Researcher: The binder is a nanobody, and the target is a ribosome-associated protein from Mycoplasmatota, possibly just one domain of it.

Target sequence: MKIVRIDTEFITLGQFLKFTGLIDSGAMAKVFLQDHFVLINGEKEQRRGKKLYPGTQLSINNEVFRVESQ

Starting nanobody: QVQLQESGGGLVQPGGSLRLSCAASGDISGILRVGWYRQAPGHQRELVAVKYVIGRRDYTESVKGRFTISRDNARKMVYLQMNSLKPEDTAVYYCNAAELIFRPNDYDEYNYWGQGTQVTVSS

In silico complex, binder last:
């Protein structure tokens, strides 16, 4: 499990993909979410604007992440 | 806290190969990016290769096709396979690991560095 630390109230799924290096730009988020299986707290998510708060767990391509506050 | 220790440097002939290893200790769960940098005498430290935790690898142009970065998370190891070595590859090679913290318009980086391992390619 990988820890993604934020110094904000939340990080959106699109921002998360860019921040972790899975995509190069926000414009790629829609394509990425169409082509990959993304689960948030066990439920499939395709909205790049989905807010991820501290304590959120995600699964992307069998990698598990948790968002945590700084 | 993360501590890094490189190994595998040495003297090699042009056209030869070396594999650098970087052993990490401590809690690596927050490391989102790993990399190799090098510094030749009289030059600034430069990026050689970087790997994001998931997905892409990036290389400086002069090493593309010759060098490969890889990672073994279970063993807390980062590797640099260096093939077709040239005299201009002579440098001290440093392992890097980065913790990134998301901020409103940018991010903070906390970088960890090894002490370096010398690679010498002599004709």
């Amino acid at each position: 499990m990988k820890i993604v630390r934020i110094d904000t109230e939340f990080i959106t799924l699109g921002q998360f993909l860019k921040f972790t290096g899975l995509i190069d730009s926000g414009a790629m988020a829609k394509v990425f979410l169409q082509d990959h299986f993304v689960l948030i707290n066990g439920e499939k998510e395709q909205r790049r604007g989905k807010k991820l708060y501290p304590g959120t767990q995600l699964s992307i391509n069998n990698e598990v992440f948790r968002v945590e506050s700084q | 806290q993360v501590q890094l220790q490189e190994s595998g440097g040495g003297l090699v002939q042009p056209g030869g190969s070396l594999r650098l290893s970087c052993a990490a200790s401590g809690d690596i769960s927050g490391i989102l990016r790993v990399g190799w940098y090098r510094q030749a005498p009289g030059h600034q430290r430069e990026l050689v290769a970087v790997k994001y935790v998931i997905g892409r690898r990036d290389y400086t142009e002069s090493v593309k096709g010759r060098f490969t970065i890889s990672r073994d998370n279970a063993r807390k190891m980062v590797y640099l396979q260096m093939n077709s070595l040239k005299p201009e590859d002579t440098a001290v090679y440093y392992c890097n690991a980065a913790e990134l913290i998301f901020r409103p318009n940018d991010y903070d980086e906390y970088n960890y560095w090894g002490q370096g391992t010398q690679v010498t390619v002599s004709s």

With residues numbered sequentially along each chain, how does the design sit?

Modeller: All structures and binding effects here come from calculation, not experiment. The binder's CDR3 runs along target residues R5 to T8, while its L32, L100, F102 and Y107 gather around the target's helical F19. CDR2 lies by target G21 and L22, with binder R56 forming a salt bridge to D24. CDR1 meets the target's strand at I3.

Researcher: Take L32W/F102L. Both original residues touch target F19, and F102 also meets I6, T8, I11 and Q15, with backbone hydrogen bonds to R5 and D7.

Modeller: The predicted effect is strongly negative, and no reliable binding pose emerges. Tryptophan may crowd F19, or leucine may underfill the ring's site; this candidate cannot separate the two.

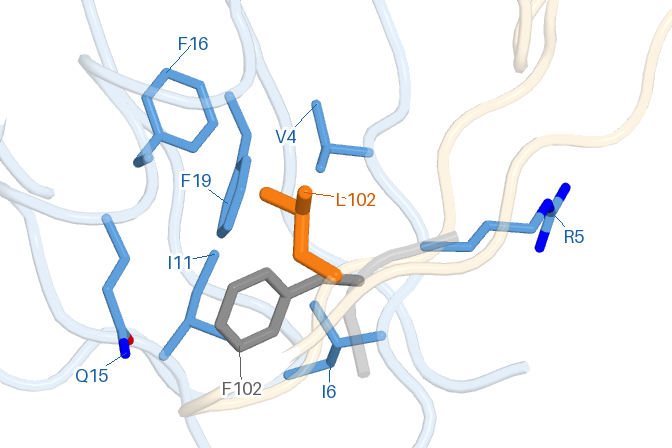
F102L beside target I11, Q15 and F19, with the old side chain gray, the new one orange and target residues blue. In every panel, a dashed line is a polar contact in that particular model; some don't hold up in repeat predictions, and the text doesn't count them.

Researcher: What about R103Y in CDR3, where arginine forms a salt bridge with target D7?

Modeller: It comes out far behind in the prediction, with no dependable placement. Tyrosine is neutral, so the likely cause is the lost charge pairing.

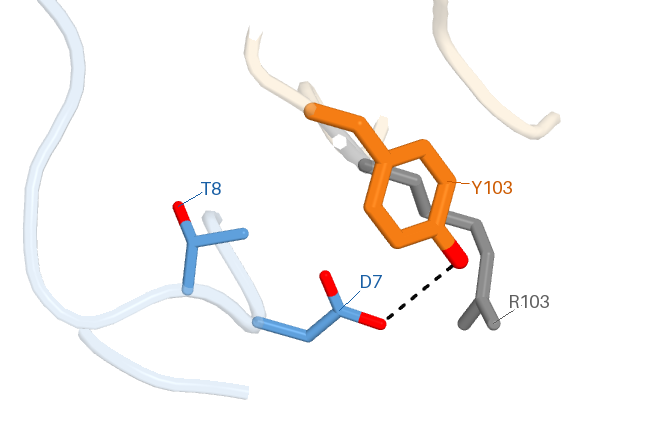
R103Y with target D7 and T8.

Researcher: And Y52F/R103K? Y52 in CDR2 rests against target G21, and R103 pairs with D7.

Modeller: The modelled interface improves, making this the running best. F52 touches both T20 and G21, K103 keeps the salt bridge, and binder R56 gains a backbone hydrogen bond to G21. Dropping the hydroxyl may let the ring settle closer, though either substitution could be responsible.

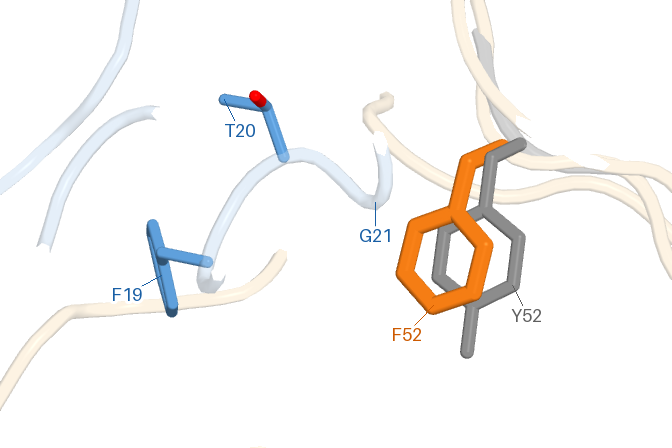
Y52F with target F19, T20 and G21.

Researcher: From there, F52G/I54L? F52 covers target T20 and G21, while its CDR2 neighbor I54 meets L22, E63 and F65.

Modeller: The calculation disfavors it. L54 reaches L22, I60 and E63, and binder V53 picks up F65, but G52 makes no lasting contact and R56 loses its bond to G21. The missing ring plausibly supported the loop.

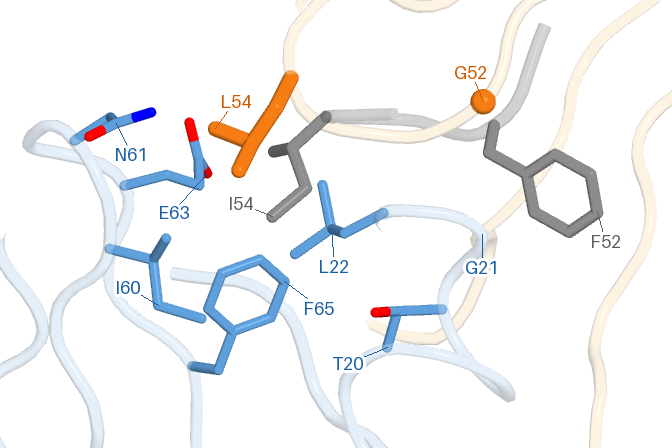
F52G/I54L with target T20, G21, L22, I60, E63 and F65.

Researcher: How does G55E/K103Y fare? G55 in CDR2 only grazes target T20, G21 and L22; K103 pairs with D7.

Modeller: It is predicted to diminish binding sharply, leaving the pose uncertain. Tyrosine at 103 is already damaging alone, so this says little about the glutamate.

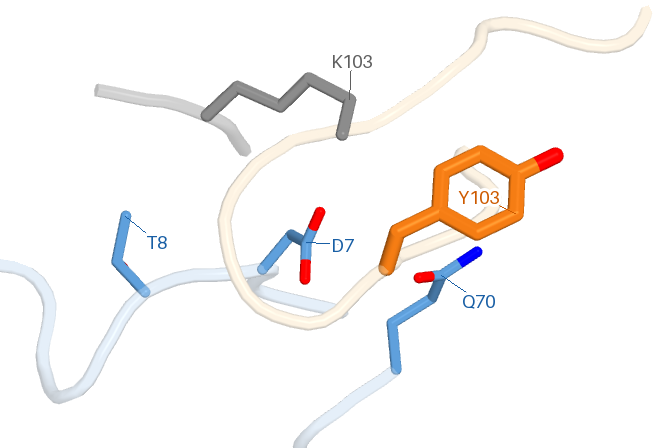
K103Y laid onto the earlier design's pose, with target D7, T8 and Q70.

Researcher: What of G55P alone, replacing that same lightly touching glycine?

Modeller: The modelled interface deteriorates badly. Proline stays clear of the target, and although V53 gains F65, binder L32 loses V4, F52 loses T20 and I54 loses E63. These scattered losses suggest that the loop needs a backbone shape proline cannot adopt.

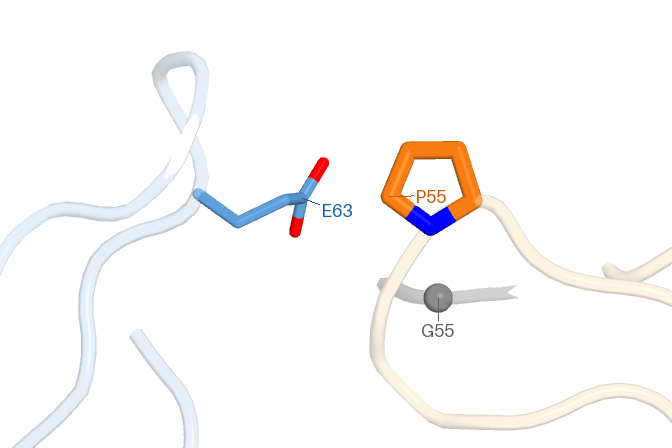
G55P near target E63, with the old binder laid onto the new pose.

Researcher: In CDR1, S29 makes a backbone hydrogen bond with target I3. What does S29H do?

Modeller: Its predicted effect is negative. Histidine keeps the bond and adds contact with I3, so the contacts don't explain the decline.

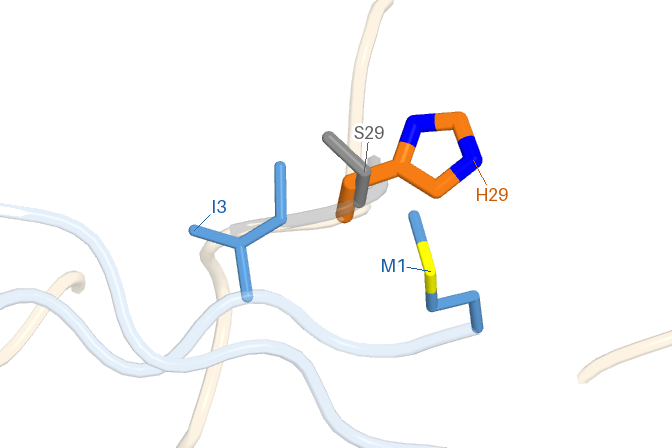
S29H with target M1 and I3.

Researcher: Consider F102M/K103S, changing the ring between target I11 and F19 and the lysine paired with D7.

Modeller: That is heavily disfavored by the calculation, which finds no convincing pose. Flexible methionine lacks the ring's flat surface and serine lacks the charge. Either loss could matter.

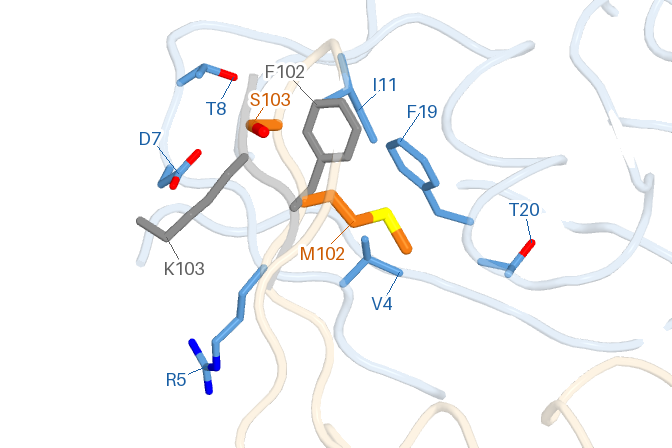
F102M/K103S with target R5, D7, T8, I11 and F19.

Researcher: And L32G/P104L? L32 in CDR1 touches target V4 and F19, and P104 in CDR3 leans on T8.

Modeller: This candidate falls far behind in the prediction. G32 no longer engages the target, L104 only brushes T8, and R56 loses its bond to G21. Lost hydrophobic cover and a less constrained CDR3 are both plausible causes.

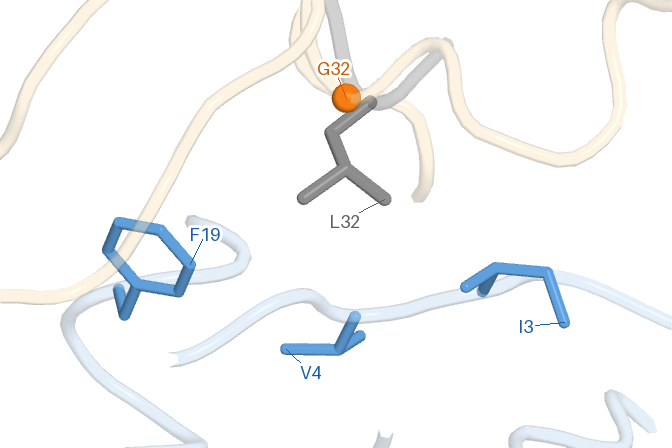
L32G with target I3, V4 and F19.

Researcher: What about I54L/I101T? I54 meets target L22, E63 and F65, and I101 in CDR3 meets R5, I6 and Q70.

Modeller: It is predicted to boost binding and becomes the running best. L54 keeps those neighbors, adds T20 and I60, and makes a backbone hydrogen bond to T20. Binder V53 gains T20 and F65, and R56 lies against G21. T101 retains isoleucine's partners. CDR2 may be seated better, or threonine may suit the polar surroundings; neither substitution is isolated.

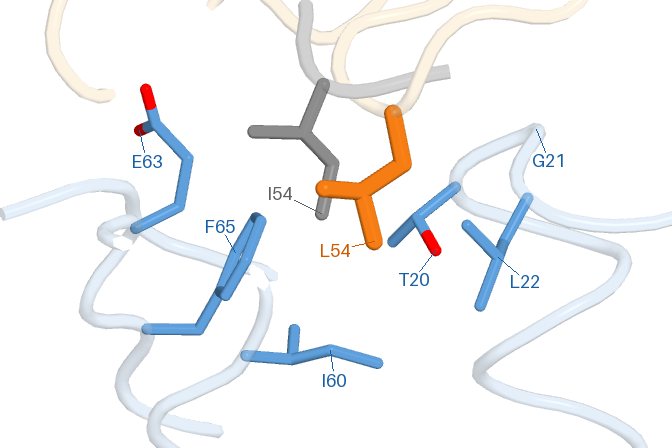
I54L with target T20, G21, L22, I60, E63 and F65.

Researcher: Then L54G, removing the side chain that touches target T20, L22, I60, E63 and F65?

Modeller: The calculation favors it, so it is carried forward as the running best. G54 keeps only the backbone bond to T20, and binder T101 gains contact with D7. Evidently the side-chain contacts are dispensable; glycine may let the loop make that bond with less strain.

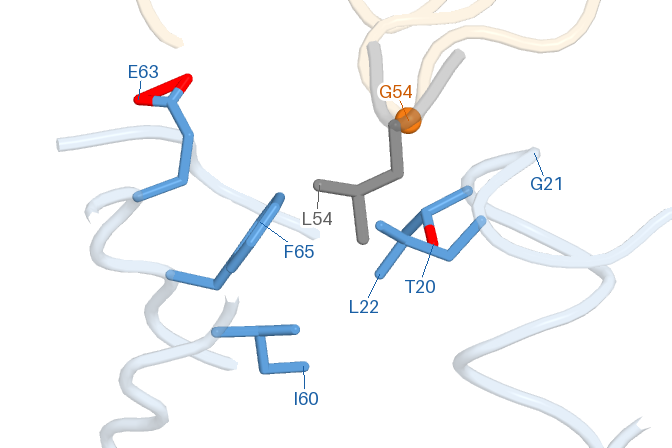
L54G with target T20, L22, I60, E63 and F65.

Researcher: How about V53Y/F102I? V53 touches target K2, T20 and F65, and F102 spans I6, T8, I11, Q15 and F19.

Modeller: The predicted effect is very negative. Y53 trades T20 for E63. I102 keeps the backbone bonds, but its side chain meets only V4, I11 and F19. Binder I28 and I31 gain hydrogen bonds to K2, yet L32 and L100 leave F19, and binder D108 approaches the like-charged D7. Disruption around F19 may outweigh the new bonds.

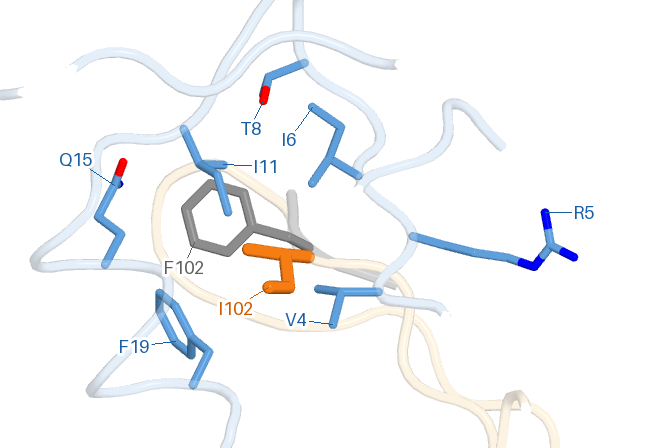
F102I with target V4, I6, I11, Q15 and F19.

Researcher: And F102L/P104H, replacing that ring along with the proline on target T8?

Modeller: It comes out behind in the prediction. H104 reaches F10 and hydrogen-bonds to Q15, while K103 adds contact with D7. L102 behaves like isoleucine: again L32 and L100 lose F19, and D108 nears D7. The repetition suggests that the ring organizes this hydrophobic cluster, though both candidates carry a second substitution.

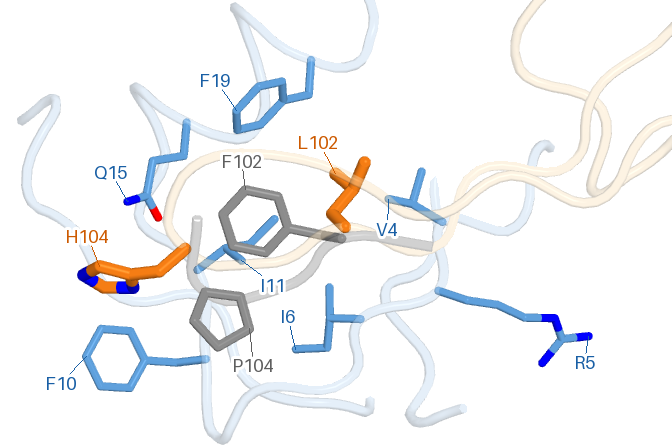
F102L/P104H with target V4, F10, I11, Q15 and F19.

Researcher: What happens with G55T/F102Y? G55 now just skims target G21, and F102 lies among I11, Q15 and F19.

Modeller: The modelled interface deteriorates. Y102 preserves the ring's contacts and adds a hydrogen bond to Q15. T55 still only skims G21, but the backbone bond to T20 moves from G54 to V53, which loses its packing there. Threonine may distort CDR2, or the hydroxyl may be costly to bury.

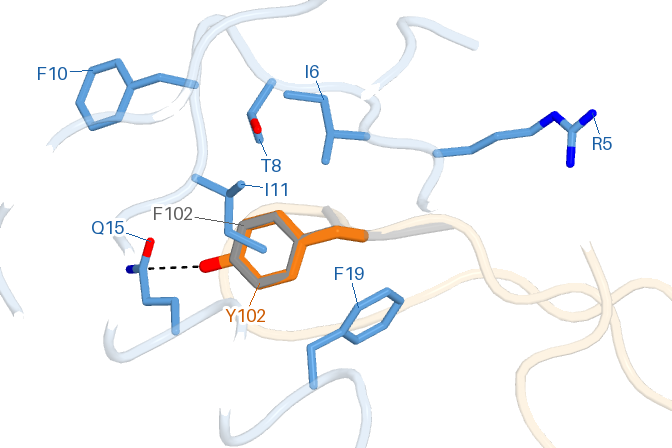
F102Y with target I6, T8, I11, Q15 and F19.

Researcher: Take S29R/R56K. S29 bonds to target I3, while R56 bonds to G21 and pairs with D24.

Modeller: Predicted binding is essentially unchanged, and the running best stays. R29 keeps its backbone bond and adds contact with I3; K56 holds G21 but loses the salt bridge. The effects may both be small, or may cancel.

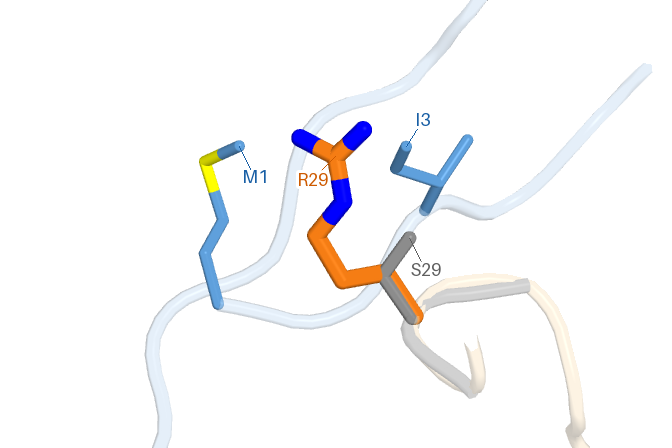
S29R with target M1 and I3.

Researcher: What of L32Y/T101F? L32 touches target V4 and F19. T101 touches R5, I6 and D7 and hydrogen-bonds to Q70.

Modeller: The calculation strongly disfavors it and cannot place the binder with confidence. Either larger ring could crowd the interface, and phenylalanine lacks threonine's hydrogen-bonding hydroxyl.

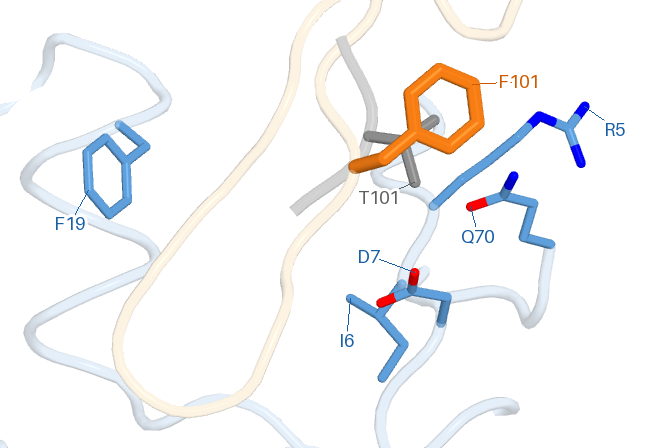
T101F with target R5, I6, D7, F19 and Q70.

Researcher: And T101W/P104T, changing that same threonine and the proline against target T8?

Modeller: It is predicted to diminish binding greatly. W101 retains R5 and Q70 but loses I6, D7 and the hydrogen bond, while T104 scarcely reaches T8. Excess bulk or a looser loop could be responsible.

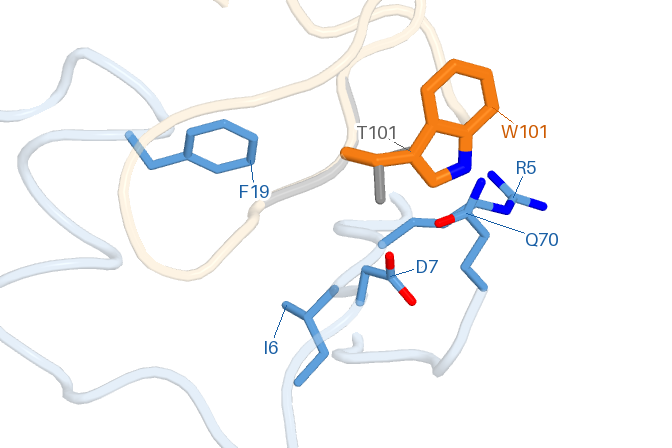
T101W with target R5, I6, D7, F19 and Q70.

Researcher: Which design is best overall?

Modeller: The one carrying Y52F/I54G/I101T/R103K. It comes out far ahead of the start in the prediction, with a confidently modelled interface.

Final nanobody: QVQLQESGGGLVQPGGSLRLSCAASGDISGILRVGWYRQAPGHQRELVAVKFVGGRRDYTESVKGRFTISRDNARKMVYLQMNSLKPEDTAVYYCNAAELTFKPNDYDEYNYWGQGTQVTVSS

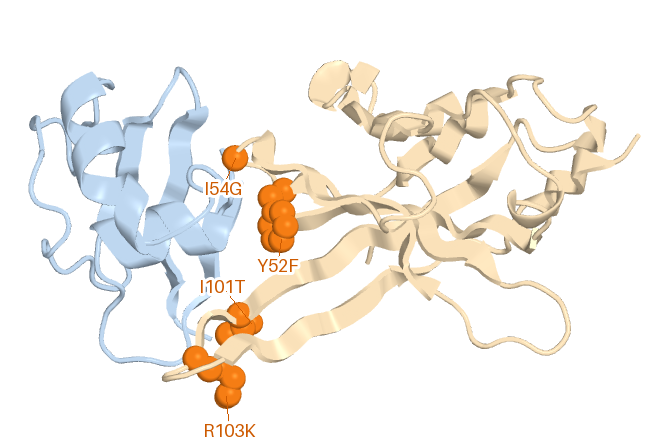
The whole final complex, with the target pale blue, the binder pale orange and side chains that differ from the start as orange spheres.

Researcher: So what does this target want from a binder?

Modeller: The predictions favor a CDR3 whose backbone pairs with target R5 and D7, with phenylalanine at binder position 102 and leucines at 32 and 100 around target F19. They favor a positive charge at 103 facing D7, a compact residue such as threonine at 101, and proline at 104.

In CDR2, they favor phenylalanine at 52, valine at 53 and glycines at 54 and 55, with backbone bonds from 54 and 56 to target T20 and G21. In CDR1, serine at 29 suffices for the bond to I3.

The clearest things to avoid are tyrosine at 103, proline at 55 and, less severely, histidine at 29. Large rings at 32 or 101, glycine at 32 or 52, and replacements at 102 or 104 also look unfavorable, though that evidence comes only from paired substitutions. Here, extra contacts alone do not guarantee better predicted binding.